A binder for this site on a Peptostreptococcaceae phosphoesterase faced a mixed chemical problem. The surface consisted mostly of loops, where aromatic rings that invite burial lay beside charges and backbone groups that need polar partners.

Target sequence: MKIGFVSDTHGDEESLERAVSFMKDYDAIIHTGDVLSYGYNSPCFLTEYIKTLSNIYFVRGNGDYFDGMTLMNKSIDDFEKIFTFGNLKIFATHGFVHSIEHYKQKASDAKCQILVYGHTHVKKMEKVGDLILLNPGSTSRPRDFIKSFAYLEDDILKLYDLETFEILDQMKVFY

Starting minibinder, 80 residues: MKKQIIKLAKRWAELLKKGDDLTDEEIAEIKELQDEIWYLGFGNDEIKNGNAMEIVAEGVDMAADGMPVSDAVDYIKEQL

Modelled complex:
């Protein structure tokens, strides 16, 4: 199972396309929100690009709005969602409505292997008990200086530098 | 338009400060606030940056992180 994780694209089509093109054979991509930040002009190149993609799924961030999601022909309007791929359960949220401790508890109660979030623009991959906390970072506006994304290939979850494709961190996922 | 955006931003900041105490109805209200702020800011010549939603979301996040709501609203007013 090949699952991509991206976040906080803020309207930058080129950065998202770069990550997606690397993940050529993906089964799914989860975008954890703040997809569009165009206040003035919509649709943009990013919305047209996203329309061409299959199996990309979204949770709603603090910078997102309903018409943007509709224009991309992607009808996910939830602040949080559990994605299930066989035995793999992923709790996805942008992470701005509730505390991270709230989401950790919800993900653990639901028996998820991964809690993926965004919002901070800071990449993170950390195991807490049986749960992996993943922030793929921002594809376009990192606060930790490195544009990034994450990619799970079978049982190895990797954080990638978006500009070099260097592996920044990796972890085995048991599911 | 600008006054209404600021009013909606204040309400959004008040809701986010509730954090884990938010009700399902209040969470749904946040979606409505986001959409209405987007519509009011879209193509609005009175908005300096033409990106009211991004400005409001940033300011409201400051309130969620501990800034008093009045100070976050003042930030938003200055940026719009």
């Amino acid at each position: 199972m090949k699952i991509g994780f991206v976040s906080d694209t803020h309207g930058d089509e080129e950065s998202l396309e770069r990550a997606v093109s690397f993940m050529k054979d993906y089964d799914a991509i989860i975008h954890t929100g703040d997809v569009l930040s165009y206040g003035y002009n919509s649709p943009c190149f990013l919305t047209e690009y996203i329309k061409t993609l299959s199996n990309i799924y979204f949770v709603r961030g603090n910078g997102d709005y309903f018409d943007g999601m509709t224009l991309m022909n992607k009808s996910i309007d939830d602040f949080e969602k559990i994605f299930t791929f066989g035995n793999l359960k992923i709790f996805a949220t942008h992470g701005f409505v509730h505390s991270i401790e709230h989401y950790k508890q919800k993900a653990s109660d639901a028996k998820c292997q991964i809690l993926v979030y965004g919002h901070t623009h800071v990449k993170k991959m950390e195991k807490v008990g049986d749960l992996i906390l993943l922030n793929p970072g921002s594809t376009s506006r990192p606060r930790d200086f490195i544009k990034s994304f994450a990619y799970l290939e079978d049982d190895i979850l990797k954080l990638y530098d978006l500009e070099t494709f260097e592996i920044l961190d990796q972890m085995k996922v048991f599911y | 338009m600008k006054k209404q955006i600021i009013k909606l931003a204040k309400r959004w900041a008040e809701l986010l400060k509730k954090g884990d105490d938010l009700t399902d109805e209040e969470i749904a209200e946040i979606k409505e606030l986001q959409d209405e702020i987007w519509y009011l800011g879209f193509g609005n010549d009175e908005i300096k940056n033409g990106n009211a939603m991004e400005i409001v979301a940033e300011g409201v996040d400051m309130a969620a992180d501990g800034m008093p709501v009045s100070d976050a609203v003042d930030y938003i007013k200055e940026q719009l």

All structures and binding outcomes here were predicted by computer, not measured. Each mutant was made from the best design so far, called the template, and compared with it. Residues belong to the binder unless assigned to the target.

## Mutant 1

The predicted verdict on L to E at position 22, N to Y at 44, G to E at 50 and N to M at 51 was reduced binding. G50 and N51 had hydrogen-bonded to the backbone of target Y40 and G39, respectively. Their replacements only grazed that loop, which may explain the decline.

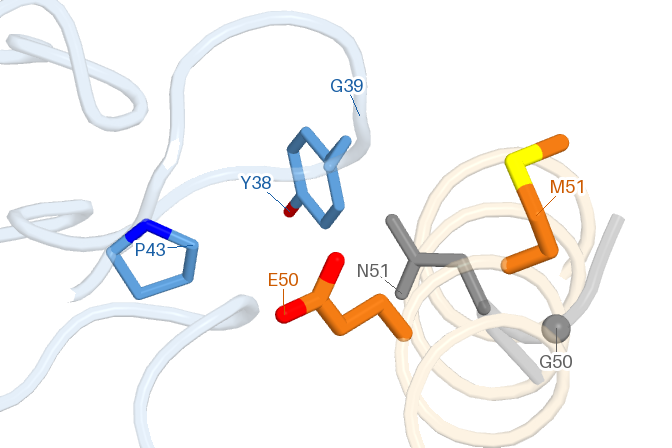
G to E at position 50 and N to M at 51 near target Y38, G39 and P43, with the old binder overlaid on the new pose (old side chains gray, new orange, target blue). Dashes in these pictures mark polar contacts in a single prediction; the text goes by what most predictions agree on, which may be fewer bonds.

## Mutant 2

For the binder carrying G to S at position 19 and I to V at 27, predicted association was favored over the template. S19 added a hydrogen bond to the backbone of target S99, plausibly securing the binder's loop, while V27 still met target F79 and V97. This mutant became the template.

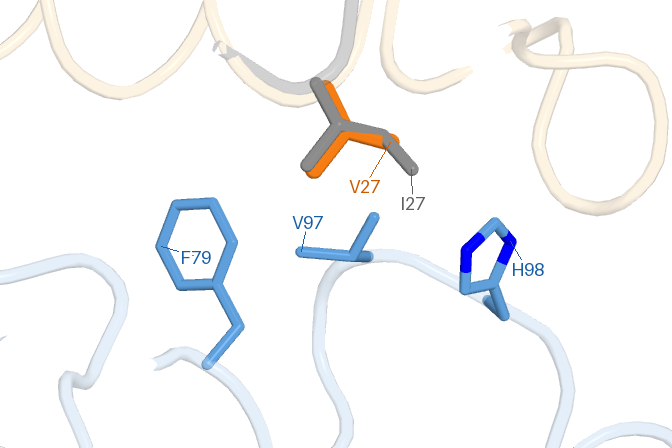
I to V at position 27, with target F79, V97 and H98.

## Mutant 3

With W to L at position 38, F to T at 42, E to Y at 54 and D to H at 61, the modelled complex seemed far more loosely bound. The smaller side chains on helix 2 gave up target G39 and N41. Helix 4 lost a salt bridge to target R141 and a hydrogen bond to target N62. No single loss could be blamed.

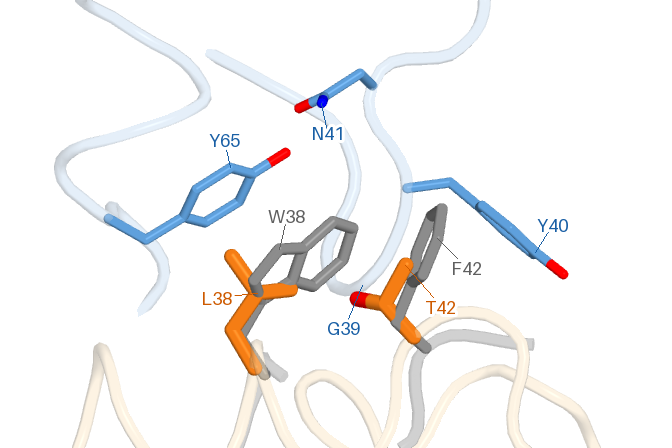
W to L at position 38 and F to T at 42, with target G39, N41 and Y65.

## Mutant 4

In the prediction, W to F at position 38, A to G at 52, I to V at 55 and D to E at 61 made binding stronger. Where tryptophan had met target G39 and Y65, the compact phenyl ring nestled against target Y38, G63 and Y65. The longer acid at 61 moved its hydrogen bond from target N62 to H119. Positions 52 and 55 made no lasting contact. All four substitutions entered the template.

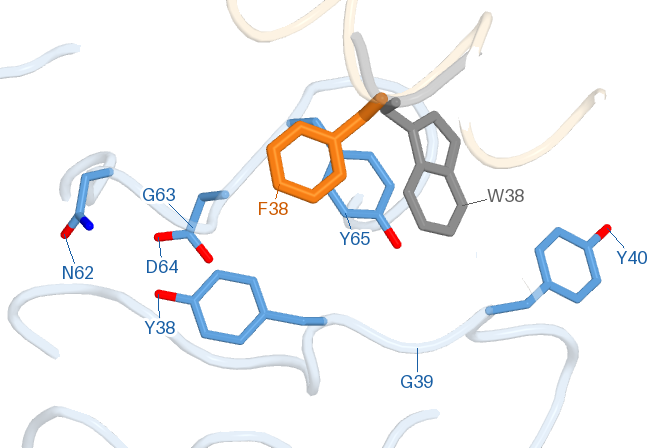
W to F at position 38, with target Y38, G63 and Y65.

## Mutant 5

The computed verdict on L to V at position 16, D to H at 20, L to H at 22 and Y to F at 39 was greatly reduced binding. V16 fell short of target F96, and H20 lacked the aspartate's bond to the side chain of target S99. The binder shifted and S19 lost its hydrogen bonds, which new bonds from H22 apparently could not offset.

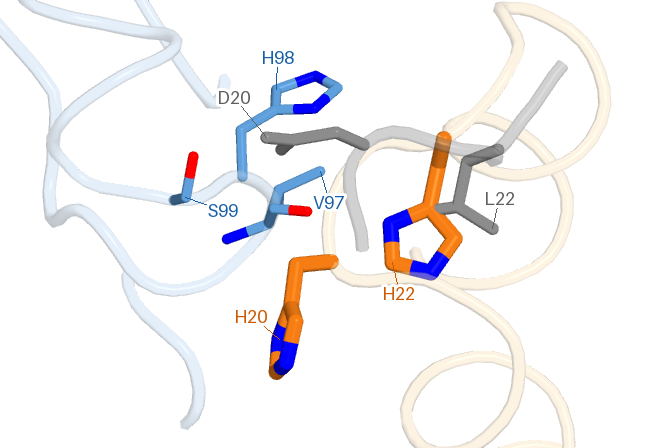
D to H at position 20 and L to H at 22 beside target V97, H98 and S99, with the old binder overlaid on the new pose.

## Mutant 6

For the binder carrying S to E at position 19, V to I at 27, A to S at 57 and V to Q at 73, predicted association was strongly disfavored. E19 lost the serine's bond to target S99, and polar S57 left the ring of target Y38. F42 also parted from target Y40 and Y65, so the damage was probably shared.

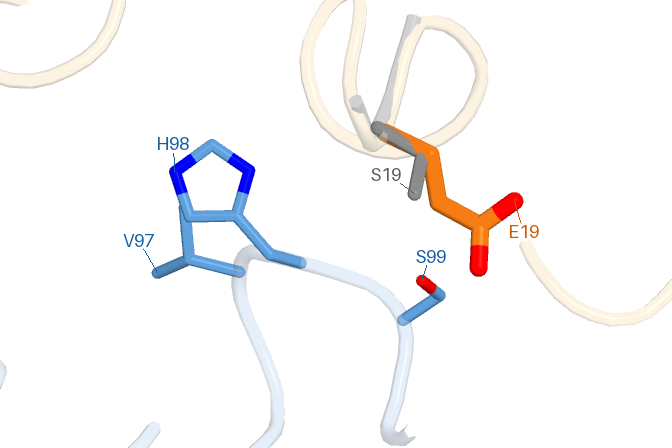
S to E at position 19, with target V97, H98 and S99.

## Mutant 7

With Y to F at position 39, E to S at 61, D to S at 65 and K to N at 77, the modelled complex seemed looser. Of the replaced residues, only E61 had firmly engaged the target. The short serine bonded to target N62 instead of H119, suggesting that reach mattered.

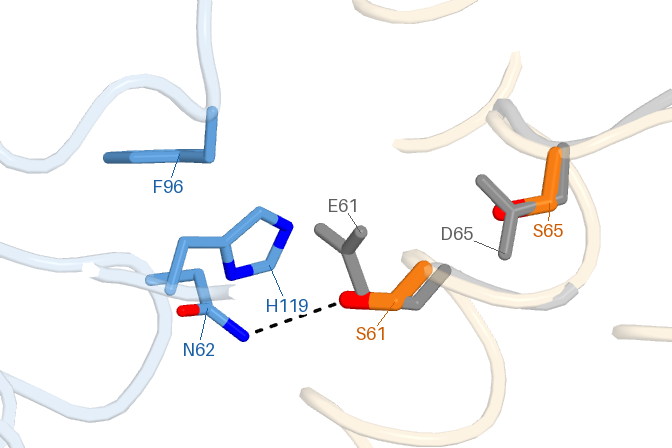
E to S at position 61 and D to S at 65, with target N62, F96 and H119.

## Mutant 8

A to L at position 63 was predicted to make binding weaker. Neither residue had a lasting target contact, yet F38 and F42 lost some of theirs. Added bulk on helix 4 may have disturbed their seating indirectly.

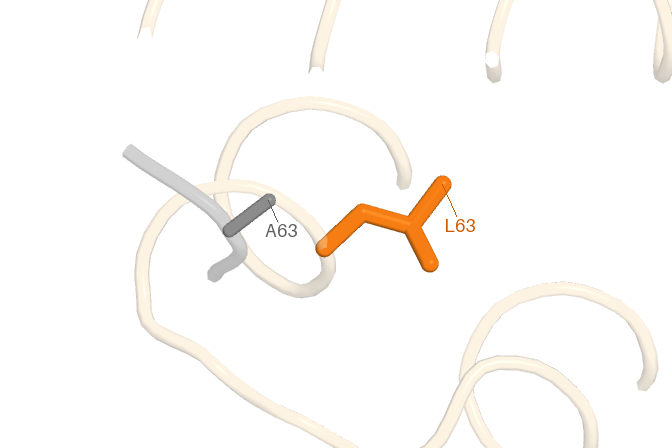
A to L at position 63, with no target residue near enough to draw.

## Mutant 9

The predicted verdict on Y to R at position 39 was essentially unchanged binding. Tyrosine had only brushed target D67, and arginine formed no stable pair with it despite the opposite charge. The template was retained.

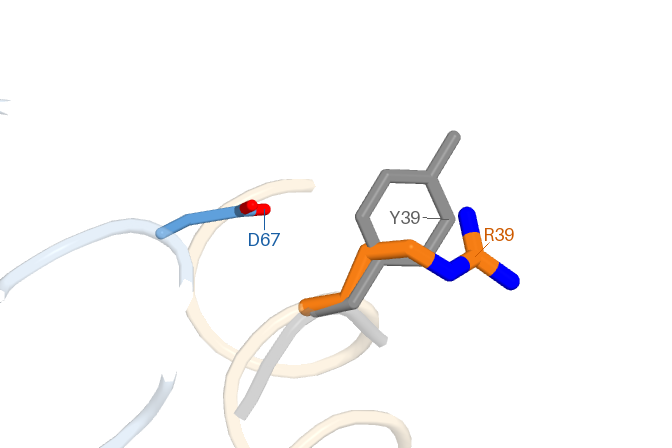
Y to R at position 39, with target D67.

## Mutant 10

For the binder carrying E to Y at position 61, computed association was disfavored. Tyrosine still lay against target H119 but lacked the glutamate's hydrogen bond, and F38 and F42 lost contacts. A ring was apparently a poor substitute for the flexible acid.

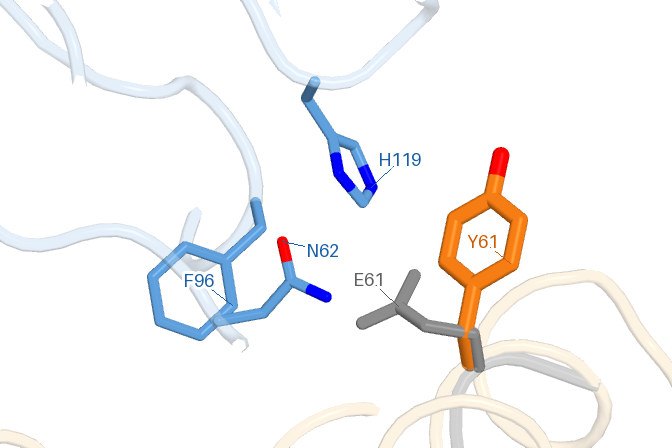
E to Y at position 61, with target N62, F96 and H119.

## Mutant 11

With F to Y at position 38, F to H at 42, E to K at 54 and E to D at 61, the predicted complex seemed more loosely bound. The new tyrosine kept only target Y65, and the more polar H42 abandoned the target's tyrosines. K54 put a positive charge beside target R141, while D61 let go of target H119. Any of these could have contributed.

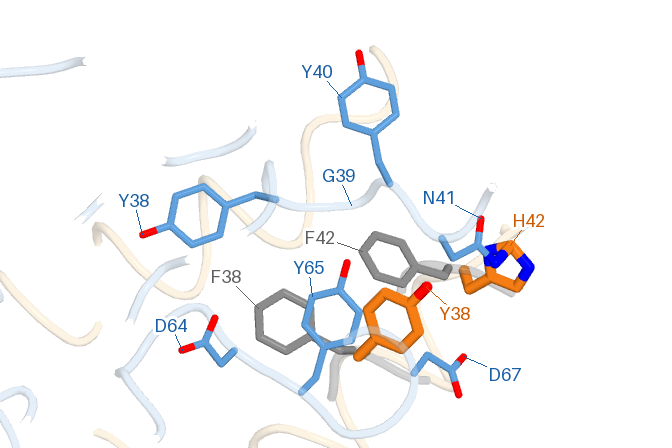
F to Y at position 38 and F to H at 42, with target Y38, Y40 and Y65.

## Mutant 12

In the prediction, Q to M at position 34 and F to Y at 38 left binding about the same. Q34 had hydrogen-bonded to target R60, G61 and N62, whereas methionine rested against target R60, N62, F79 and F96. The new tyrosine bonded to the backbone of target N62. These gains may have balanced the lost bonds, and neither substitution was kept.

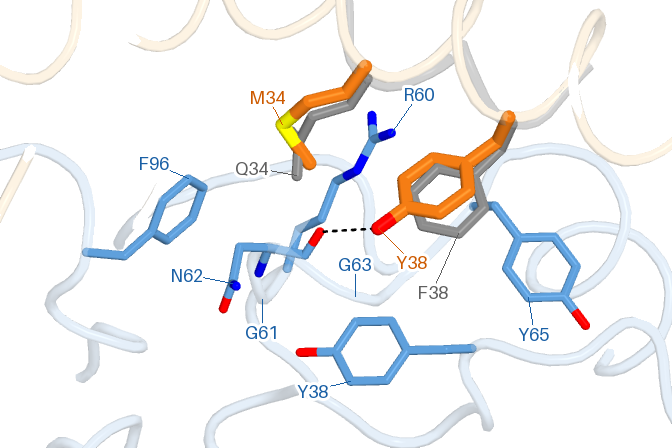
Q to M at position 34 and F to Y at 38, with target R60, N62, Y65 and F96.

## Mutant 13

The computed verdict on K to H at position 31 and Y to R at 39 was little change in binding. Histidine traded the lysine's salt bridge with target D77 for a hydrogen bond to target R60 and stayed against target F79, seemingly an even exchange. R39 again found no partner, and the template stood.

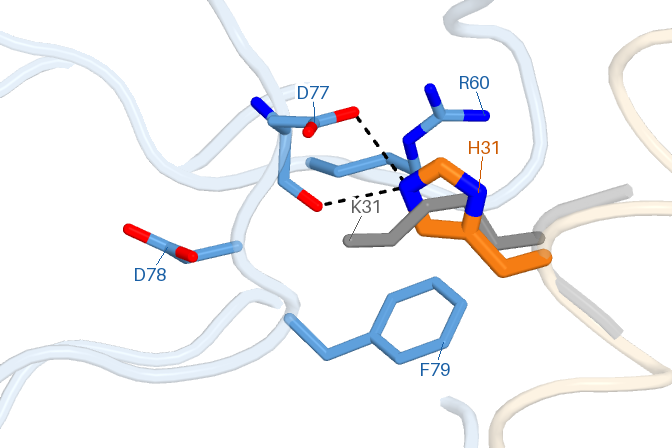
K to H at position 31, with target R60, D77 and F79.

## Mutant 14

For the binder carrying E to G at position 54, predicted association was disfavored. Removing the side chain erased the salt bridge to target R141 and most contact with target Y38. Glycine may also have loosened helix 4.

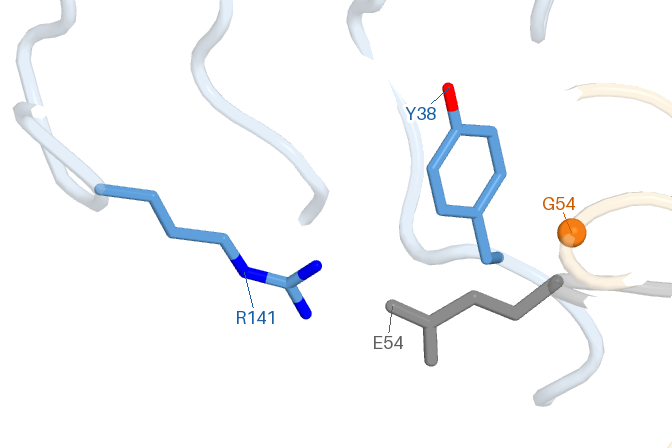
E to G at position 54, with target Y38 and R141.

## Mutant 15

With F to M at position 42 and A to I at 57, the modelled complex seemed about as tightly bound. M42 covered less of the tyrosine patch but engaged target Y40, as F38 and M53 now did, while I57 stayed on target Y38. This rearrangement perhaps offset the loss of E54's salt bridge. The template was unchanged.

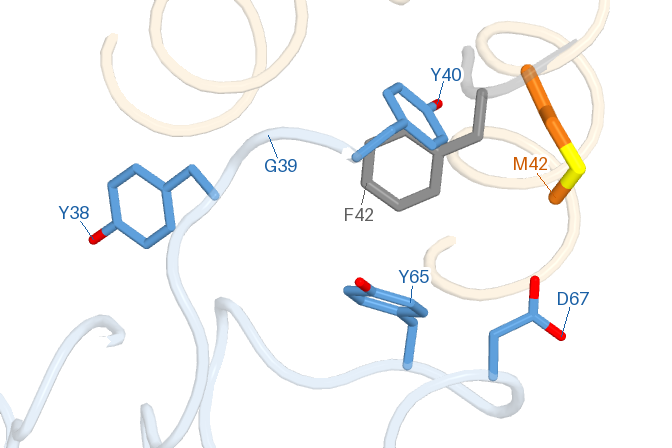
F to M at position 42, with target Y38, Y40 and Y65.

## Mutant 16

V to L at position 60 was predicted to make binding stronger. Valine had made no lasting contact, and leucine merely skimmed target N62. However, W12 settled against target N62 and F96, suggesting an indirect benefit, even though Q34 lost hydrogen bonds. The substitution was kept.

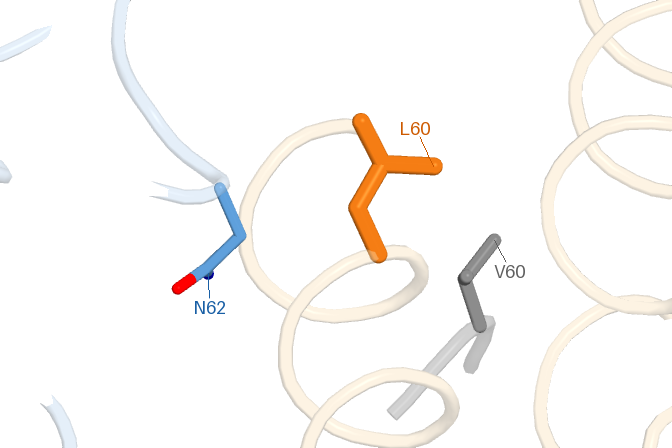
V to L at position 60, with target N62.

## What the site favored

Mutant 16 was the best design, with far better predicted binding than the start. It carried S19, V27, F38, G52, V55, L60 and E61.

Final sequence: MKKQIIKLAKRWAELLKKSDDLTDEEVAEIKELQDEIFYLGFGNDEIKNGNGMEVVAEGLEMAADGMPVSDAVDYIKEQL

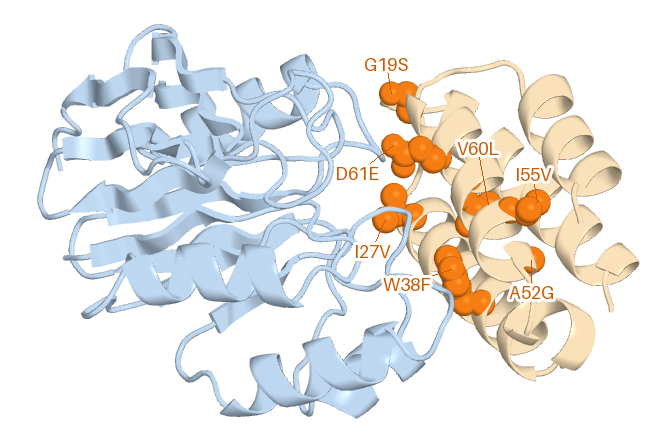
The final complex, with the target pale blue, the binder pale orange and side chains that differ from the start as orange spheres.

The predictions favored nonpolar cover for target Y38 and Y65, supplied by F38 and F42. Tyrosine at 38 and methionine at 42 were each tolerated in one combination, whereas leucine at 38 and threonine or histidine at 42 appeared only in poorer mutants. W12 and L16 covered target F96, V27 and I30 covered target F79, and the small polar S19 and D20 bonded to target S99. D35 paired with target R60 but was never varied, while positions 31, 34 and 39 accepted other chemistry.

Glutamate was favored at 54 and 61, although its partners varied. In the final model, E54 lay against target Y38 without its salt bridge. E61 bonded to target N62 and R143 despite the nearby negative charge of target D34, and D65 engaged target H119 and R143. The predictions argued against glycine at 54, tyrosine at 61 and leucine at 63, and suggested caution over any set of substitutions that disturbed the loop at 19 and 20.